The target is a bacterial N-acetyltransferase.

Target sequence: MIQFVMELENKRVVAYDHQKVIGEVTFSPSPTLWIADHTEVDPSYKGQRIGNQMVQKLVEEARKEGVKILPLCPFAAAEFKKNPSYGDVLK

Starting binder sequence: NLLKKERFERLMSKHAKEIEELKKKLKDRGVFIMLNYETATIYYLDKEEDEVYEFTFDSEEFLKRYVKNSENELVEYLEEEVKKQQQ

The predicted pose of the binder on its target:
């Protein structure tokens, strides 16, 4: 089972397959804004929606914190366009 | 067009190391770069005002001007432009 974890101290959402890091979305936090500037997924996990789920986790965590997301990386930007429901946290 | 895309890709490959170093240094200064073959979009995060400013350059012109220069040149330019917008 793949786990999606917010690591605020490391400024990323990370995907774990058990102990193995298989993906991350990194961001730069400010008091009201998280700038998501990089998304990476282990190529061997292609087709398992890892990137989609990491962005979903980032959105969920932003909602909890009351912050907005500026999705600069192409993958995250596309996810926000495909998911109008993420609009409540879109900068 | 296709020729512009090919020139952009050659510049990106030629300066890959310098581009990554520039991006890392700029990120520490609150500046973020998004590049495609047509444009370089620059975001400046003013953490004190919690405000983001956006600037657009032609991508080839951006790479030629800034990829080998100190990140300070770009940051100083952006800071001046932000001051103009803040009055």
């Amino acid at each position: 089972m793949i786990q999606f974890v917010m690591e605020l101290e490391n400024k990323r959402v990370v995907a774990y397959d058990h102990q193995k890091v298989i993906g991350e979305v990194t961001f730069s936090p400010s008091p009201t804004l998280w700038i998501a500037d990089h998304t990476e997924v282990d190529p061997s996990y292609k087709g398992q929606r890892i990137g989609n789920q990491m962005v979903q986790k980032l959105v969920e965590e932003a909602r909890k914190e009351g912050v907005k997301i500026l999705p600069l990386c192409p993958f995250a930007a596309a996810e926000f366009k495909k998911n109008p429901s993420y609009g409540d946290v879109l900068k | 067009n296709l020729l512009k895309k090919e020139r952009f890709e050659r510049l990106m490959s030629k300066h890959a190391k310098e581009i990554e170093e520039l991006k890392k240094k700029l990120k520490d200064r609150g500046v973020f770069i998004m590049l495609n073959y047509e444009t370089a979009t620059i975001y400046y995060l003013d953490k004190e005002e919690d405000e983001v400013y956006e600037f657009t350059f032609d991508s080839e012109e951006f790479l030629k001007r800034y990829v080998k220069n100190s990140e300070n040149e770009l940051v100083e330019y952006l800071e001046e432009e932000v001051k103009k917008q803040q009055q």

All structures and binding outcomes described here are computational predictions, and none comes from an assay.

Design 1 makes the replacements F32V and Y43K in the starting binder, which is the initial baseline, and predicted affinity for the target is reduced. In the baseline, Phe32 on the binder's first strand lies against target Ser28, Ile35, Asp37 and Leu72, while Tyr43 on its second strand covers target Leu70 and Leu72. The variant yields no reliable bound arrangement. Losing both aromatic rings plausibly leaves this largely nonpolar patch poorly covered, although the two effects cannot be separated here.

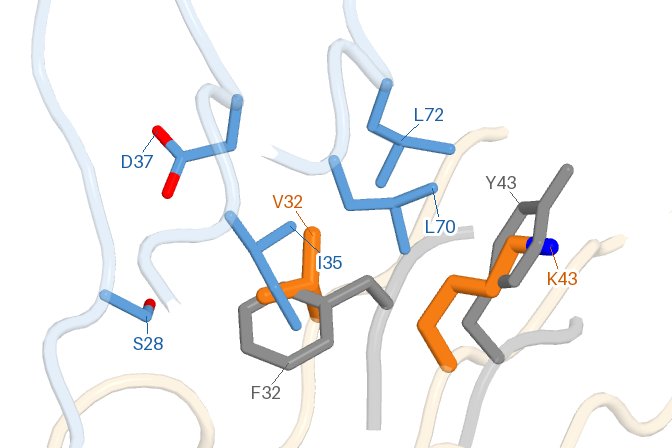
F32V and Y43K near target Ser28, Ile35, Asp37, Leu70 and Leu72, with old side chains in gray, new ones in orange and target residues in blue. These views use one predicted model apiece and draw its polar contacts as dashes; the text follows the consensus of the predictions, so the two can differ.

Design 2 combines K27R and F32L and, relative to the baseline, is predicted to bind worse. Lys27, on the binder's first helix, forms a salt bridge with target Asp37, a residue that binder Phe32 also touches. Arginine keeps the charge and leucine stays hydrophobic, yet the complex can no longer be modelled with confidence. Either change in shape could be responsible.

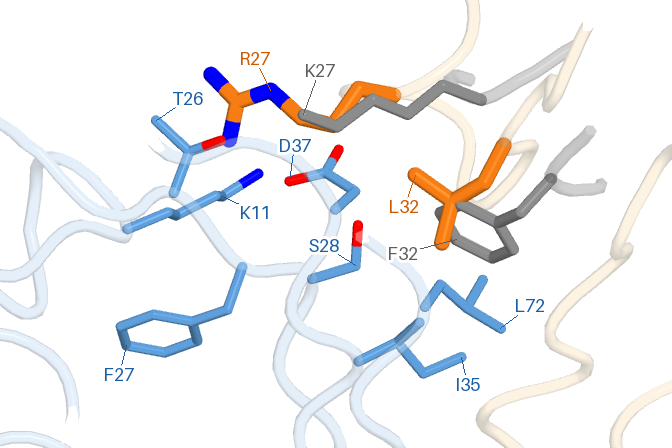
K27R and F32L with target residues including Thr26, Ser28, Ile35, Asp37 and Leu72.

Design 3 carries Y43R alone, and its computed effect on binding is a reduction. No dependable placement on the target emerges. The likely reason is that a flexible, charged arginine is a poor substitute for a tyrosine ring resting on target Leu70 and Leu72.

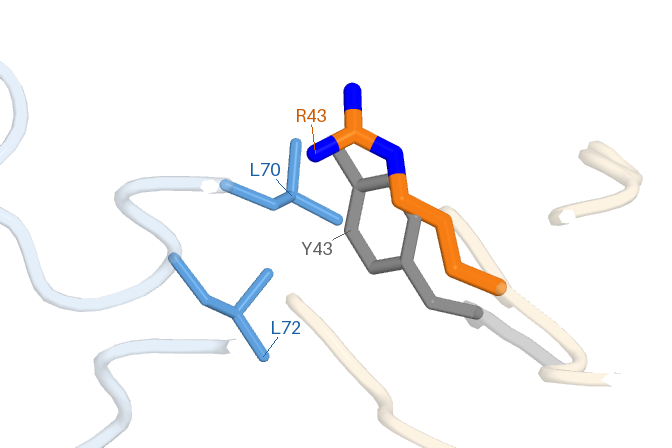
Y43R beside target Leu70 and Leu72.

Design 4 carries F32L alone, which our model suggests hinders recognition of the target. The binding mode again becomes uncertain, so this replacement is enough to unsettle the starting interface without K27R. Leucine is smaller than phenylalanine and lacks its flat face, and it may be unable to span the target surface from Ser28 to Leu72.

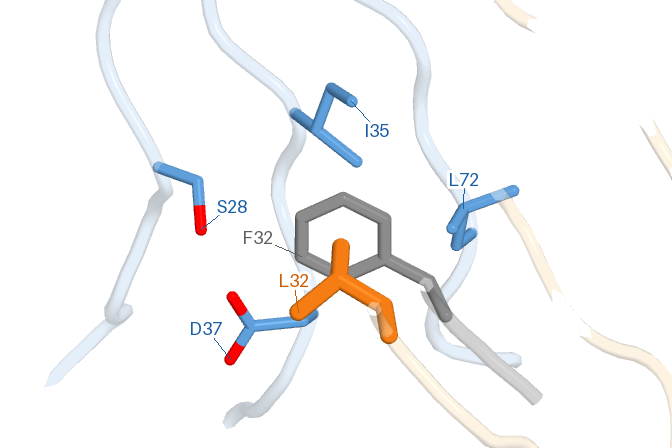
F32L among target Ser28, Ile35, Asp37 and Leu72.

Design 5 introduces Y43Q, and the computed verdict is reduced binding. Glutamine is neutral, but like arginine it gives no credible complex. Added charge therefore cannot be the whole explanation at binder position 43, and the shared problem seems to be loss of the ring that covers target Leu70 and Leu72.

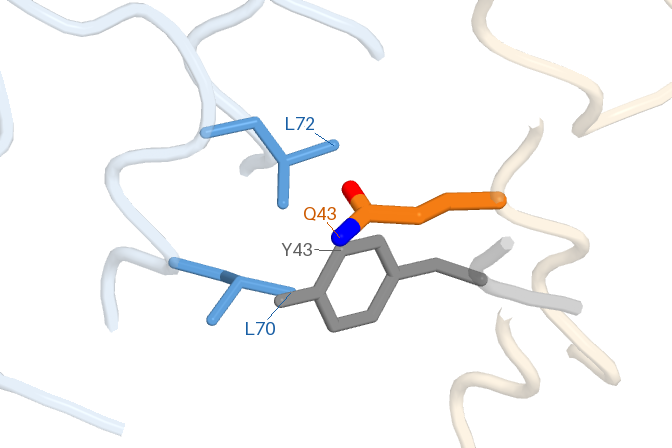
Y43Q beside target Leu70 and Leu72.

Design 6 pairs F32L with D50E, and predicted affinity falls. Asp50, on the binder's third strand, hydrogen-bonds to target Ser30 and Thr32, including the backbone of the latter. A longer glutamate could misplace the carboxylate, but the variant has no trustworthy bound structure in which to check. Because F32L alone has the same consequence, the result says little about D50E.

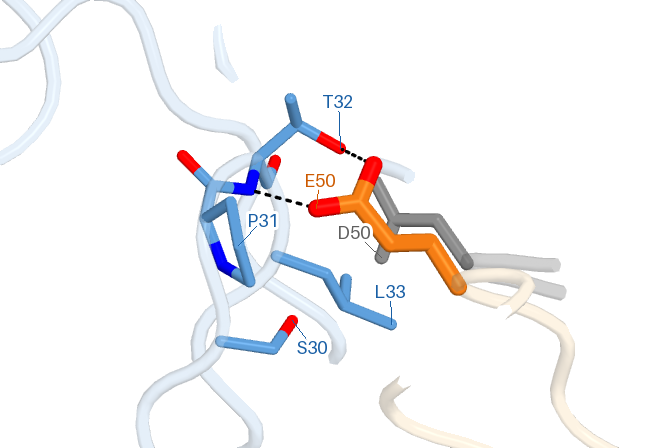
D50E near target Ser30, Pro31, Thr32 and Leu33.

Design 7, with M34L, is expected to bind about as well as the baseline. Met34 on the binder's first strand rests against target Leu72, whereas the shorter, branched leucine only grazes it. That contact apparently weakens at little cost. The replacement is not kept.

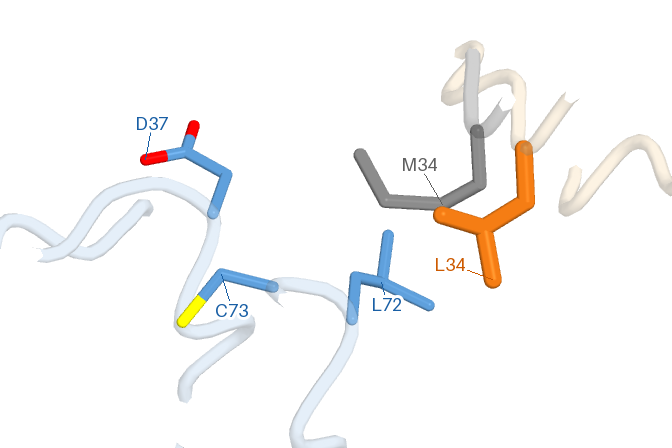
M34L near target Asp37, Leu72 and Cys73.

Design 8 introduces K27E, whose modelled effect is a reduction in binding. The charge reversal substitutes an acid for the binder lysine that pairs with target Asp37, and the binder finds no convincing position on the target. Loss of the salt bridge and repulsion between the carboxylates are both reasonable explanations.

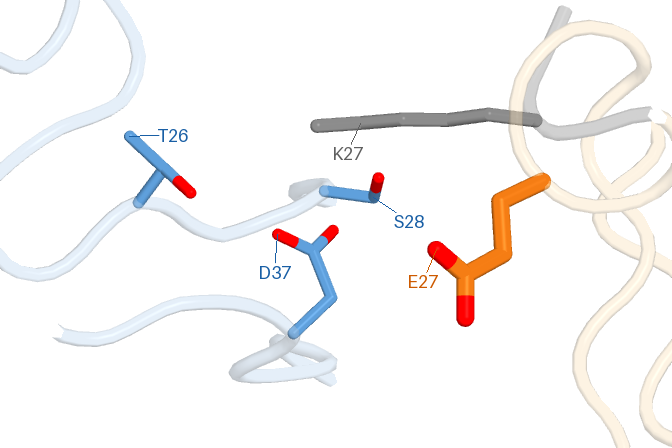
K27E near target Thr26, Ser28 and Asp37.

Design 9 introduces L45Q, which our model suggests enhances recognition of the target. Leu45, on the binder's second strand, lies against target Ser30 and Ile35. Glutamine gives up the Ser30 contact but stays against Ile35, and it adds hydrogen bonds to the side chain and backbone of target Ser28. Its amide appears to suit a place where polar strand atoms border a hydrophobic side chain. Lys47, in the following binder loop, also gains a hydrogen bond to Ser28, though it now approaches the like charge of target Lys11. This design becomes the baseline.

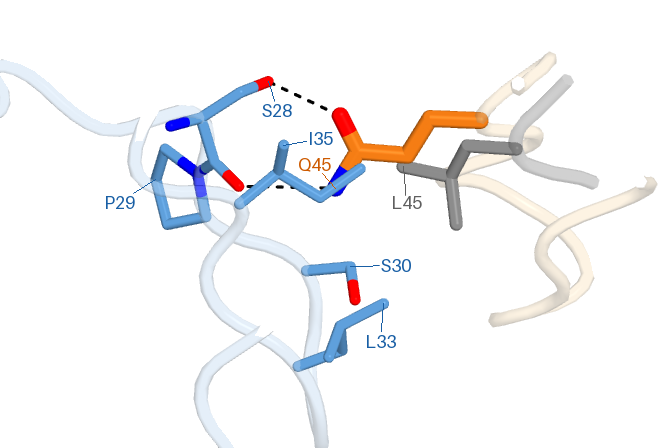
L45Q with target Ser28, Pro29, Ser30, Leu33 and Ile35.

Design 10 adds V52L, and the predicted verdict is improved binding. At this position on the binder's third strand, both valine and leucine contact target Leu33, and the larger leucine may fit against it more fully. Binder Lys47 also gains a hydrogen bond to the backbone of target Pro29, so part of the benefit could be indirect. The baseline now carries L45Q and V52L.

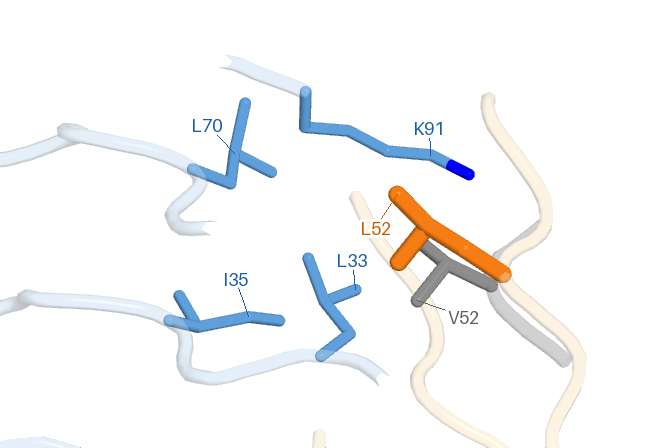
V52L near target Leu33, Ile35, Leu70 and Lys91.

Design 11 introduces Q45Y, and predicted affinity is greatly reduced. The tyrosine lies against target Leu33 and Ile35 but does not reproduce glutamine's hydrogen bonds to target Ser28, and the binder shifts on the target. Binder Tyr43 leaves target Leu70, and binder Lys47 loses its bond to Ser28 while moving away from target Lys11. A new salt bridge from binder Asp50 to target Lys91 and a contact from binder Leu52 to Leu70 evidently do not compensate. The ring seems too bulky for the original arrangement.

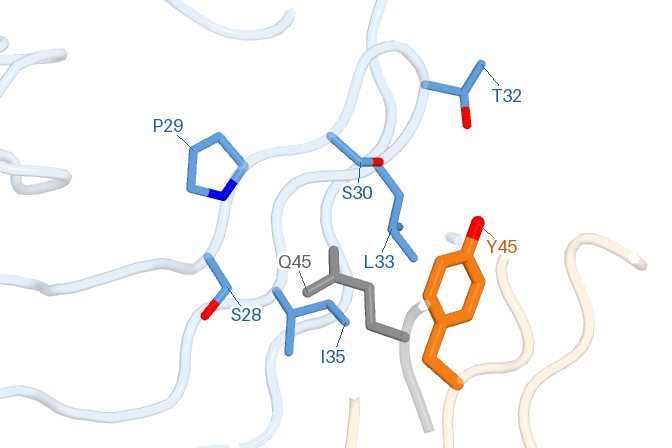
Q45Y with target Ser28, Pro29, Ser30, Thr32, Leu33 and Ile35.

Design 12, with S70K, is predicted to bind about the same as the baseline. Binder position 70 is in a loop, where neither serine nor lysine makes a lasting contact with the target. This is consistent with the neutral result, and serine is retained.

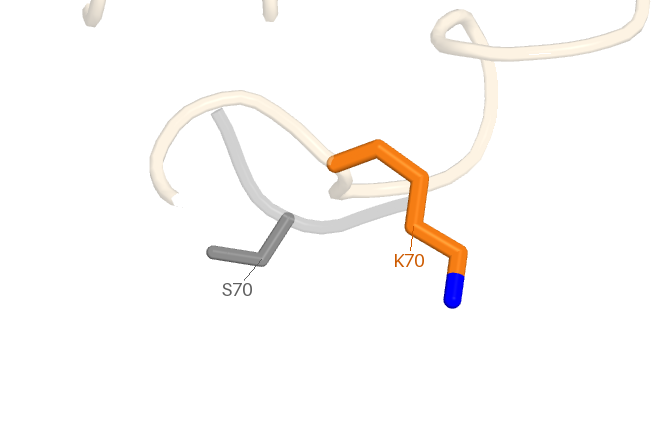
S70K on the binder, with no target residue near enough to be drawn.

Design 13 combines E21K and Q45Y, and the computed effect on binding is a large reduction. Position 21, on the binder's first helix, has no persistent target contact as either glutamate or lysine. Tyr45 behaves as in design 11: the binder moves, the hydrogen bonds from binder positions 45 and 47 to target Ser28 disappear, and binder Leu52 takes over from Tyr43 at target Leu70. Q45Y alone is sufficient to account for a loss of this size.

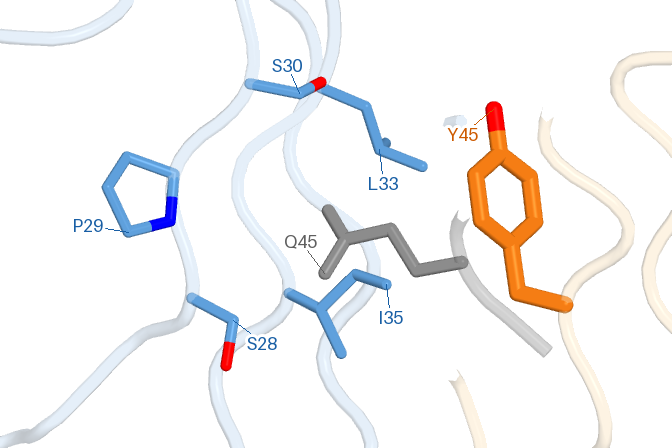
Q45Y with target Ser28, Pro29, Ser30, Leu33 and Ile35.

Design 14 combines G30N and M34K, which our model suggests greatly enhance recognition of the target. Gly30, in the loop before the binder's first strand, has no stable target contact, and asparagine only brushes target Ser28. Binder Lys34 lies against target Leu72 as methionine does, presumably through the hydrocarbon part of its side chain. These modest differences do not explain so large a gain, and neither replacement can be credited separately. Both join L45Q and V52L in the baseline.

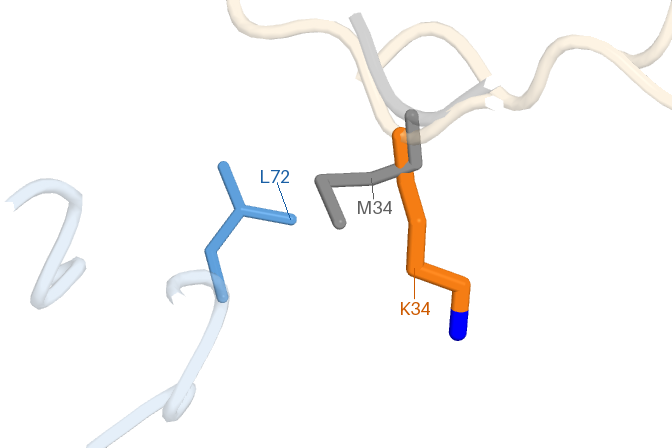
M34K beside target Leu72.

Design 15 combines N30V and K47E, and the computed verdict is greatly reduced binding. No well-defined complex is obtained. In the baseline, binder Lys47 rests on target Pro29 and hydrogen-bonds to its backbone and to target Ser28. Glutamate might be expected to suit the nearby target Lys11, but it cannot donate hydrogen bonds as lysine does. The branched valine may also strain the binder loop at position 30, so the cause remains unassigned.

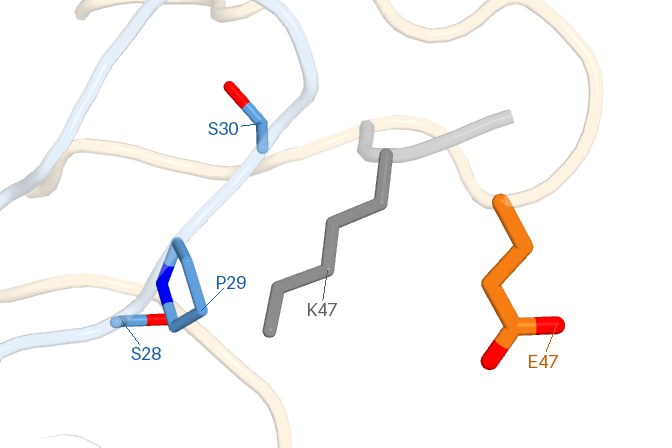
K47E, laid onto the baseline's bound position, near target Ser28, Pro29 and Ser30.

Design 16 applies F32L to the current baseline, and predicted affinity is reduced. Unlike in design 4, a bound arrangement can be modelled. Binder Leu32 keeps the contacts with target Ile35, Asp37 and Leu72 but no longer reaches target Ser28. This supports the inference that the breadth of the phenylalanine ring matters as well as its hydrophobicity.

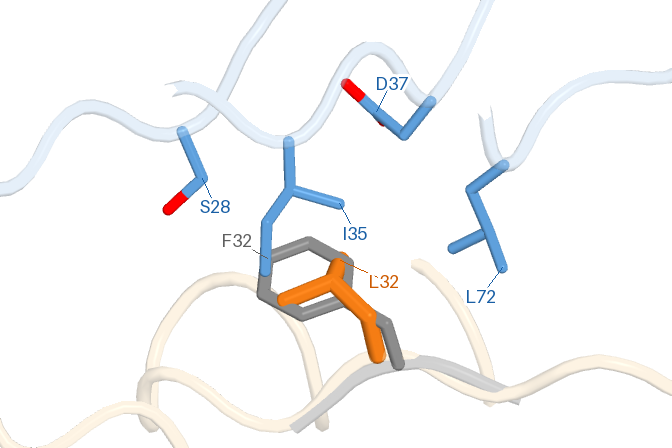
F32L among target Ser28, Ile35, Asp37 and Leu72.

Design 17 combines N30T and K34W and is expected to bind far worse than the baseline. Binder Thr30, like asparagine, only skims target Ser28, while binder Trp34 keeps the contact with target Leu72 and extends to target Cys73. The contacts do not account for the loss. The bulky indole, the removal of a positive charge or a branched residue in the loop could each contribute.

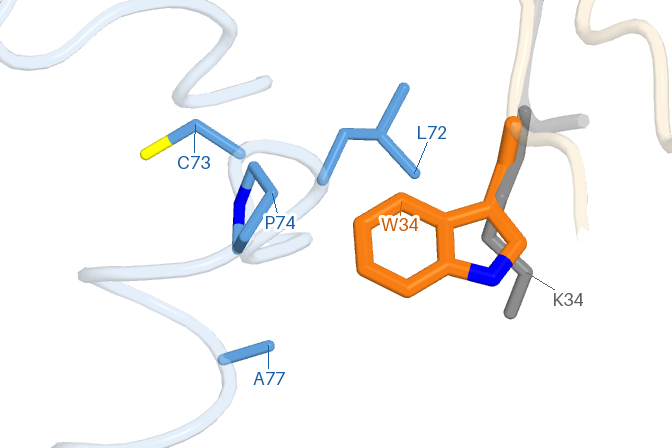
K34W near target Leu72, Cys73, Pro74 and Ala77.

Design 18 introduces N30Q alone, and its predicted effect on binding is a reduction. The longer glutamine forms a hydrogen bond to target Ser28, which asparagine scarcely reaches, so the contacts again do not explain the outcome. One possibility is that asparagine mainly serves the shape of the binder loop, since, like glycine, it readily adopts backbone angles that most residues disfavor. Asn30 is retained.

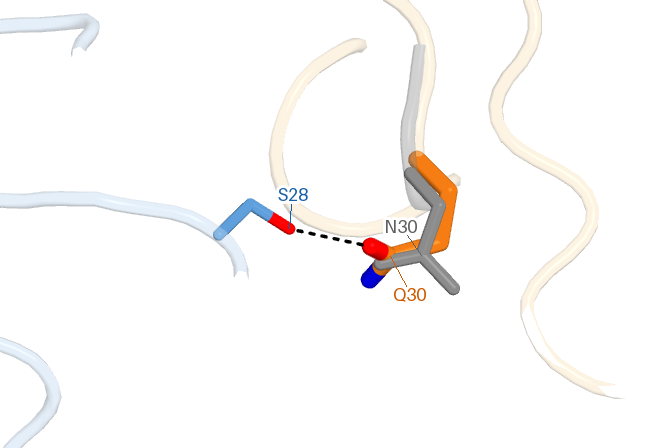
N30Q beside target Ser28.

The best design overall is design 14, which carries G30N, M34K, L45Q and V52L. It is predicted to bind far better than the starting binder, and its interface is modelled with confidence.

Final binder sequence: NLLKKERFERLMSKHAKEIEELKKKLKDRNVFIKLNYETATIYYQDKEEDELYEFTFDSEEFLKRYVKNSENELVEYLEEEVKKQQQ

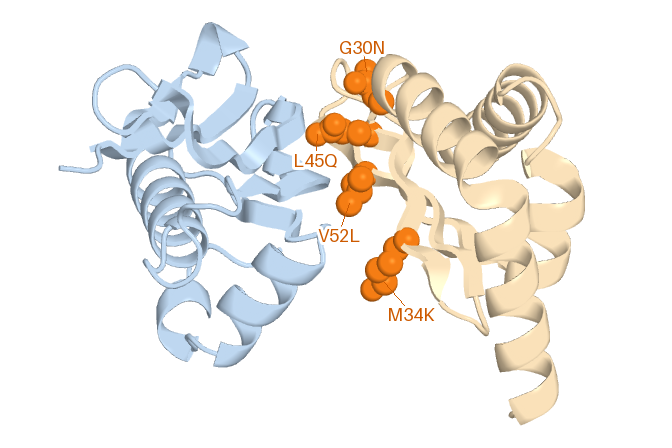
The whole final complex, with the target in pale blue, the binder in pale orange and the side chains that differ from the start as orange spheres.

For this target, the predictions favor a binder that covers the hydrophobic strand and loop residues while hydrogen-bonding along the neighboring stretch from Ser28 to Thr32. Aromatic rings are preferred at two binder positions: Phe32 across target Ser28, Ile35, Asp37 and Leu72, and Tyr43 over target Leu70 and Leu72. Leucine is favored over valine at binder position 52, against target Leu33. Among the polar positions, binder Lys27 supplies a positive partner for target Asp37, and binder Gln45 bonds to target Ser28 while staying against Ile35. Binder Lys47 bonds to target Ser28 and Pro29, and binder Asp50 to target Ser30 and Thr32, although neither is replaced in isolation. Asn30 and Lys34 on the binder are favored as a pair, for reasons the contacts leave open.

The predictions disfavor a smaller side chain at binder position 32, a flexible polar or charged one at 43, an acid at 27, tyrosine at 45 and glutamine at 30. N30V with K47E and N30T with K34W are disfavored as combinations. An added hydrogen bond or a wider contact does not by itself raise predicted affinity, and the favored replacements are those that leave the existing aromatic contacts and hydrogen bonds in place.